Biochemist: The target is the cobalt-zinc-cadmium resistance protein CzcC from Acetobacteraceae: MRRFGDSNETAFVAGASIPLPFYDRNQGGIARAQAEVTRAEAEADRGRSVLVATLVAAEQRLALAWRSADTLRRTALPSAEQAARFATLGYGEGRFSFLEVLDAQRALSDTRAQLVEAIQAFHALRAQVQRLRGDLPAVSPQPVNAPNGSAR

The starting minibinder is: KKEARAAMRKFVKNISRFRRFARAVRAAPDGGPSSDEQEEIVDILEELAEEIEEAADELREAFK

Predicted complex (target, then binder):
Amino acid sequence: MRRFGDSNETAFVAGASIPLPFYDRNQGGIARAQAEVTRAEAEADRGRSVLVATLVAAEQRLALAWRSADTLRRTALPSAEQAARFATLGYGEGRFSFLEVLDAQRALSDTRAQLVEAIQAFHALRAQVQRLRGDLPAVSPQPVNAPNGSAR
Amino acid sequence: KKEARAAMRKFVKNISRFRRFARAVRAAPDGGPSSDEQEEIVDILEELAEEIEEAADELREAFK
């Protein structure tokens, strides 16, 4: 009687088919889980390809930002300072009008502002490149130069 | 005197041209220039830098 009651309750559709309804639900769940894994793998591959392309573009922009800042610092700024000095000297000697002094001072002021902007752009892009490179090392193979034996 | 003023104007103009070009390159709204665009941009920057140097040399010669 007790055994029959246990068997009957265990054999209830819920009890007796606990593994069976569970397996039926899991058959659909397994197929869905397999599809989710395939999709996640494809998304990871696409994400890595996008990250590499973004890094290449960011490095190119960084090189351009460096060139712009370097040209302003090494060439445009010294030339604007020289022009302002010559304009002031020439005005005092009566060779230039005050208009030439104003033009040179405007060029100097514009060059200084442009240099600040270029330096800010360079640092922002350098930080972006560093972040993007930090995202890549997590997927890189281990360094060849750190073998177990000879580096020690 | 007249040559020194002309050299000064050329110098100021070329600085303004360089500033506008460099600013436009930095403000590009896309994700960045392609490799072909980058080569063209570098060539233009180098040409503008040479023009600024030439204008500065002309200004220096006008005073000496």

Structural biologist: All the structures and binding effects here are computed, and none is measured.

Biochemist: What does K1→N + F11→K + P33→L do to the binder?

Structural biologist: Predicted binding is weaker, and the mutant has no reliable pose. Originally, K1 grazes target R95, F11 rests on target S79, A80 and A83, and P33 lies against target R61 and L64. Lysine seems ill suited to that small, uncharged patch, but any of the changes could contribute. The starting design stays the baseline.

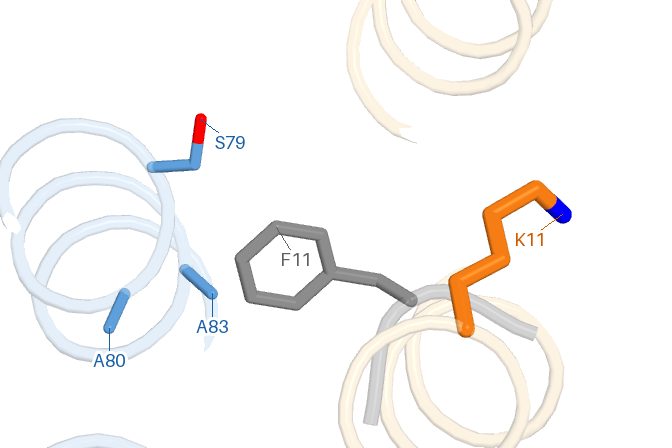
Binder F11→K is overlaid on the starting pose near target S79, A80 and A83, with the old side chain gray, the new one orange and target residues blue. These views use one predicted model apiece and draw its polar contacts as dashes; the description keeps to bonds found in a majority of the models.

Biochemist: And M8→L?

Structural biologist: Predicted affinity is much higher, making this the baseline. Leucine keeps methionine's contacts with target A87 and F96 and trades A104 for E100. Binder R5 also gains a hydrogen bond to target R95's backbone, and binder I15 meets target A107. Leucine may fill this largely nonpolar site with less flexibility to lose.

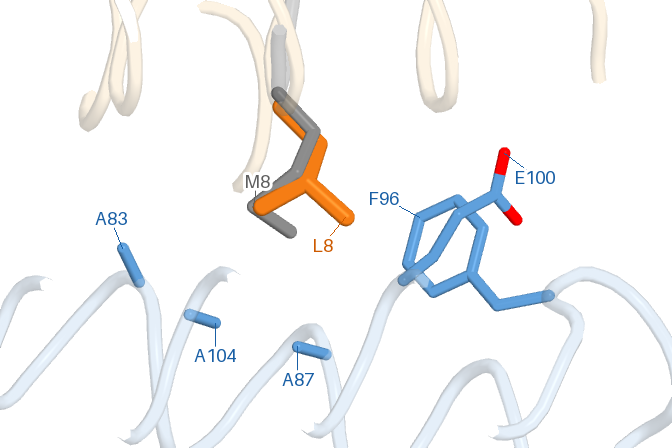
Binder M8→L is shown with target A83, A87, F96, E100 and A104.

Biochemist: How about Q38→S + L59→F + R60→L?

Structural biologist: That mutant is expected to be a far weaker binder, with no dependable placement, so it is dropped. In the baseline, Q38 touches target Q60, L59 nestles against target A83, F86 and F96, and R60 lies along target Q82 and F86. Phenylalanine might crowd its site, but the effects can't be separated.

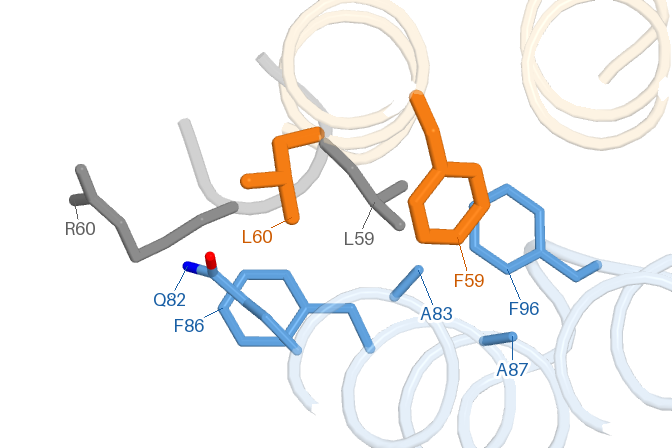
Binder L59→F + R60→L is shown with target Q82, A83, F86, A87 and F96.

Biochemist: What happens with A22→I?

Structural biologist: Predicted binding is stronger, and the baseline takes up the change. Alanine has no consistent contact, whereas isoleucine reaches target L72. The larger hydrophobic side chain probably fills unused space between the helices.

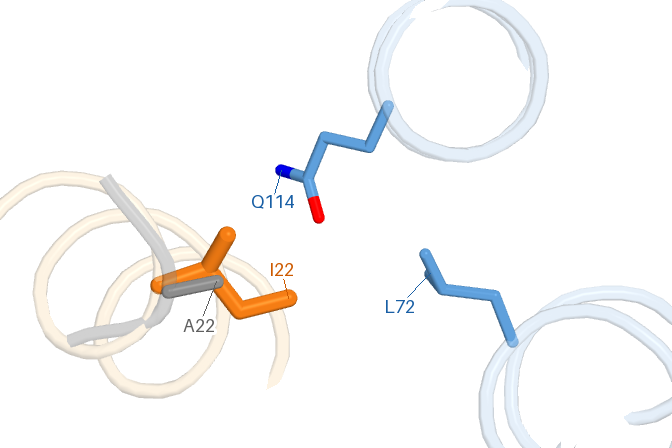
Binder A22→I is shown with target L72 and Q114.

Biochemist: And L59→R?

Structural biologist: Predicted affinity is much lower, and we keep leucine. It sits against target A83, F86 and F96, while the arginine mutant finds no convincing pose. Burying a charge among those nonpolar side chains is likely costly.

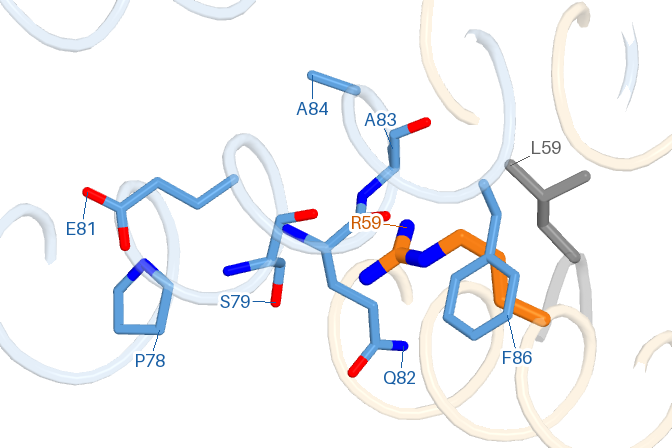
Binder L59→R is overlaid on the baseline pose near target S79, Q82, A83 and F86.

Biochemist: What about R19→Q?

Structural biologist: This is expected to be a stronger binder and becomes the baseline. Arginine forms a salt bridge with target D110 and leans on Q114. Glutamine gives up the bridge but stays against Q114, hydrogen-bonding to target T111 and the backbone of A107, while its own backbone bonds to Q114. These bonds seem to outweigh both the ion pair and a lost contact between binder L45 and target S68.

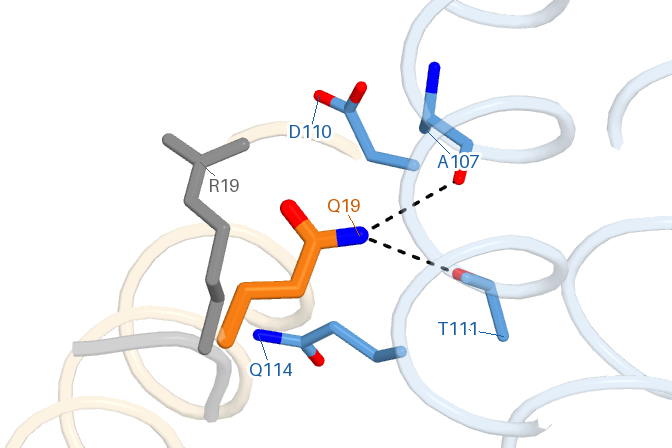
Binder R19→Q is shown with target A107, D110, T111 and Q114.

Biochemist: What does F11→D do?

Structural biologist: Predicted binding is far weaker, so phenylalanine stays. Its ring covers target S79, A80 and A83, and with aspartate no trustworthy pose emerges. That patch offers no positive partner for a carboxylate, and the ring's broad packing surface is gone, which probably explains the loss.

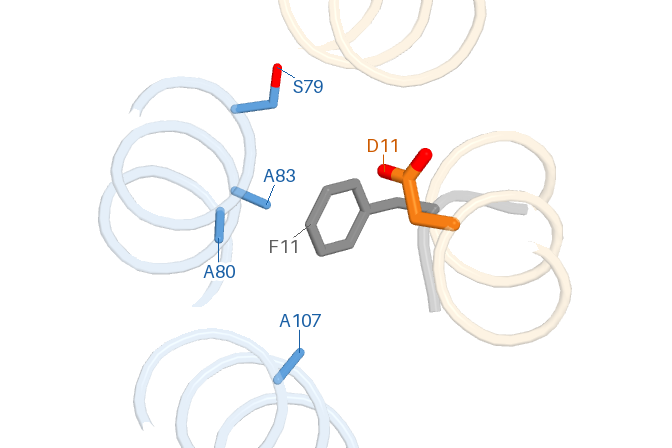
Binder F11→D is overlaid on the baseline pose near target S79, A80, A83 and A107.

Biochemist: And F11→T + L45→Q + F63→I?

Structural biologist: Predicted affinity is far lower, and the baseline stands. The binder adopts a different pose. Position 11 leaves its patch and only brushes target V116. Position 45 goes from grazing target S68 and T71 to hydrogen-bonding with Q105 and R112. Position 63 abandons target F86, L89, G90, R95 and F96 for W66. Losing both aromatic rings may unseat the binder, though no change is isolated.

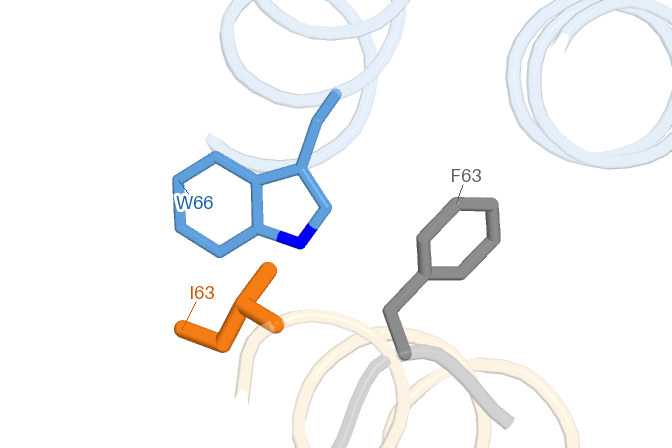
Binder F63→I is shown near target W66, with the baseline binder overlaid on the mutant's pose.

Biochemist: How does R23→K fare?

Structural biologist: Predicted binding is essentially unchanged, and arginine stays. Either side chain only skims target Q114, so exchanging one positive residue for another presumably alters little.

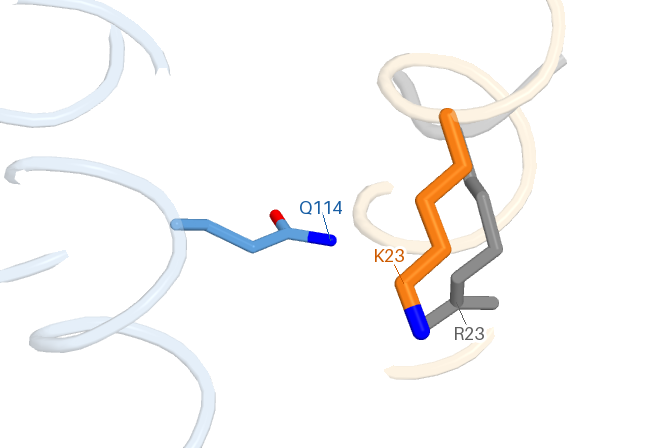
Binder R23→K is shown with target Q114.

Biochemist: What about L8→V?

Structural biologist: We expect a much weaker binder and retain leucine. Valine loses target A87, F96 and E100 and just grazes A104. Binder I52 picks up target A76, but binder F18 loses it, and binder R5 and Q19 lose their bonds to the target backbone. Valine is probably too short for a site that methionine and leucine both reach.

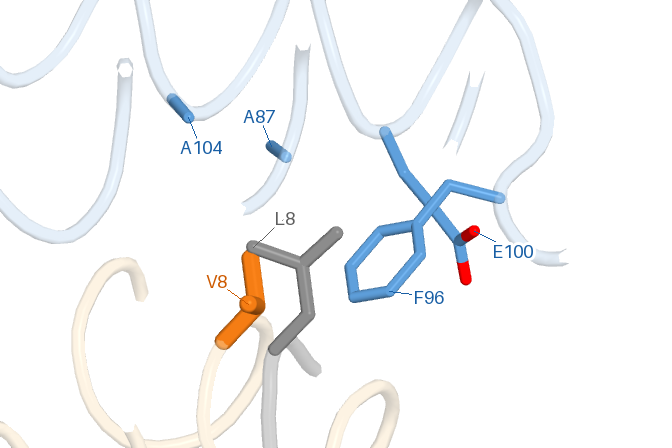
Binder L8→V is shown with target A87, F96, E100 and A104.

Biochemist: And I15→G?

Structural biologist: Predicted affinity is lower, so this isn't carried forward. Isoleucine touches target A107, while glycine makes no lasting contact. Binder F11, Q19 and L45 gain some packing, but Q19 loses its hydrogen bonds to target A107, T111 and Q114. Removing the side chain may leave a gap and loosen the helix.

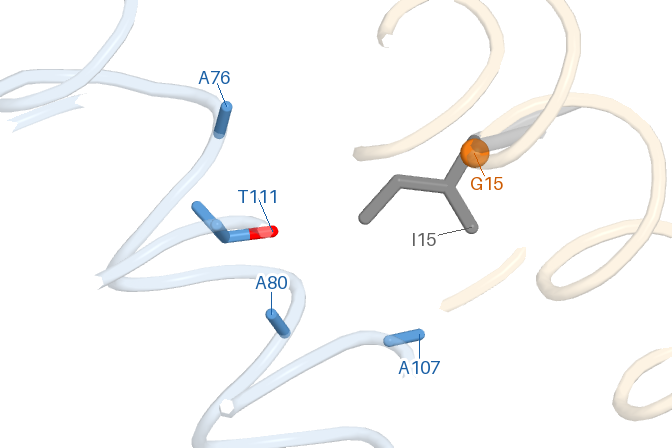
Binder I15→G is shown with target A76, A80, A107 and T111.

Biochemist: What comes of I15→T + Q38→H + D57→G?

Structural biologist: Predicted binding is about the same, and the baseline holds. Threonine still touches target A107. Histidine exchanges glutamine's bond to target Q60's backbone for packing against A63 and L64, and glycine loses aspartate's bond to target Q82. Binder F11 shifts from target S79 toward A104 and A107, while binder Q19 trades some hydrogen bonding for contact with target D110. Gains and losses may cancel.

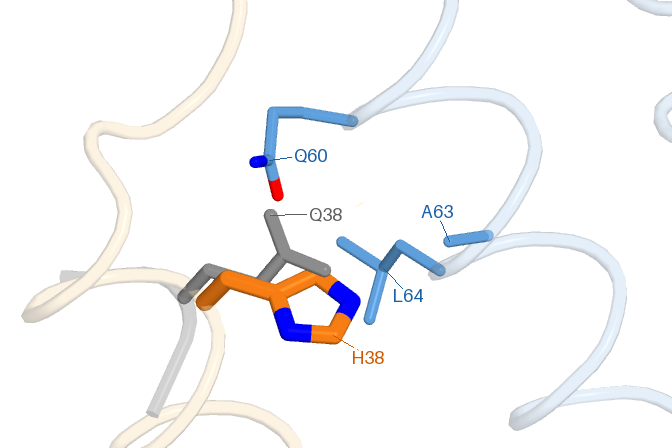
Binder Q38→H is shown with target Q60, A63 and L64.

Biochemist: And L8→K?

Structural biologist: Predicted affinity is much lower, so leucine remains. Its contacts with target A87, F96 and E100 give way to a mutant with no settled pose. Although E100 is acidic, the site apparently needs nonpolar bulk, and length alone doesn't suffice.

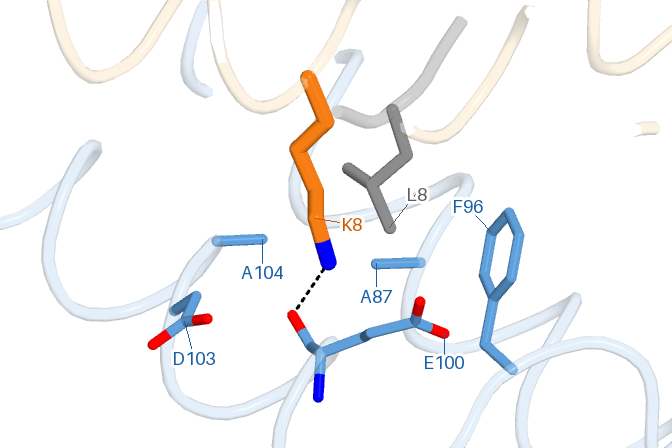
Binder L8→K is shown with target A87, F96, E100, D103 and A104.

Biochemist: What does Q38→I do?

Structural biologist: It is expected to bind about equally well, and glutamine is kept. Isoleucine still touches target Q60 but can't hydrogen-bond to its backbone, while binder L45 regains target S68. That bond appears dispensable.

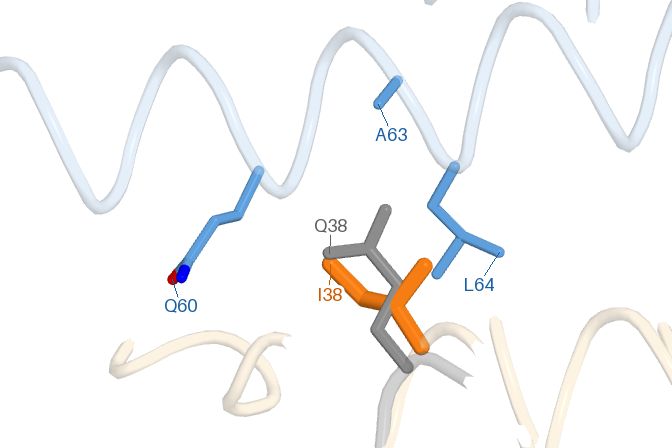
Binder Q38→I is shown with target Q60, A63 and L64.

Biochemist: How about V12→L + G32→P + P33→V?

Structural biologist: Predicted binding is stronger, and all three changes enter the baseline. Leucine lies against target D103, as valine does. In the binder's loop, P32 rests on target A57, where glycine only brushes target R61. V33 makes a backbone hydrogen bond to target Q60, where proline merely grazes Q60 and L64. Moving the proline may seat the loop better, but no single change can take the credit.

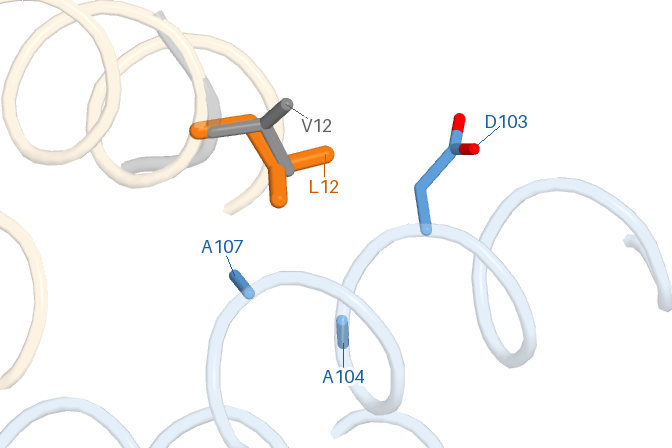
Binder V12→L is shown with target D103, A104 and A107.

Biochemist: And R60→K?

Structural biologist: Predicted affinity holds steady, so arginine stays. Both side chains lie along target Q82 and F86, and binder I15 picks up contact with target A107. A long aliphatic stem, which both offer, may be what matters.

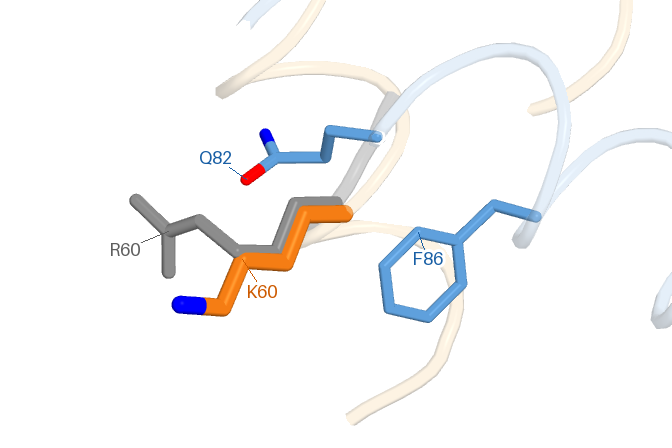
Binder R60→K is shown with target Q82 and F86.

Biochemist: Which design is best overall?

Structural biologist: The one carrying M8→L + V12→L + R19→Q + A22→I + G32→P + P33→V. Its predicted binding is far stronger than the starting design's, with a confidently modelled interface. Its sequence is: KKEARAALRKFLKNISRFQRFIRAVRAAPDGPVSSDEQEEIVDILEELAEEIEEAADELREAFK

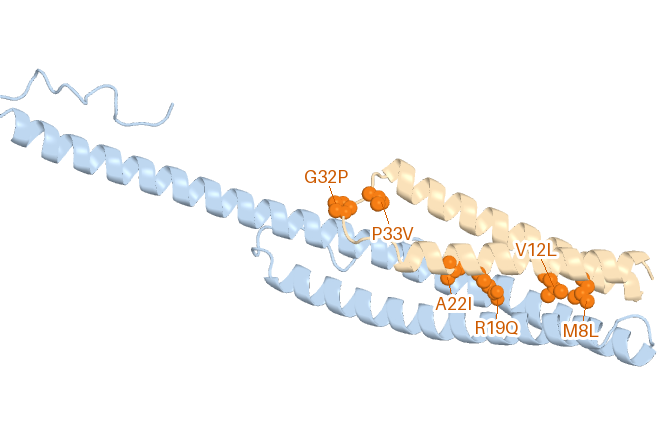
The whole final complex has the target pale blue, the binder pale orange and side chains that differ from the start as orange spheres.

Biochemist: So what does this target want from a binder?

Structural biologist: The predictions favor a hydrophobic core: binder L8 against target A87 and F96, F11 over target S79, A80 and A83, and L59 against target A83, F86 and F96. Binder F63 and F18 add aromatic packing, though neither is tested alone.

Further along, they favor a side chain at binder position 15, a neutral hydrogen-bonding glutamine at 19 beside target T111 and Q114, and a bulky hydrophobe at 22, which ends up against target S68 and Q114. L12 and the P32–V33 loop are favored as a set. Modelled salt bridges flank the core, from binder R5 and R9 to target E100, R26 to E117, D30 to R61 and E46 to R67, though their individual worth is unknown.

Binder positions 23 and 60 tolerate lysine, and 38 tolerates isoleucine. The predictions argue against charge at 8, 11 or 59, a short side chain at 8, and glycine at 15.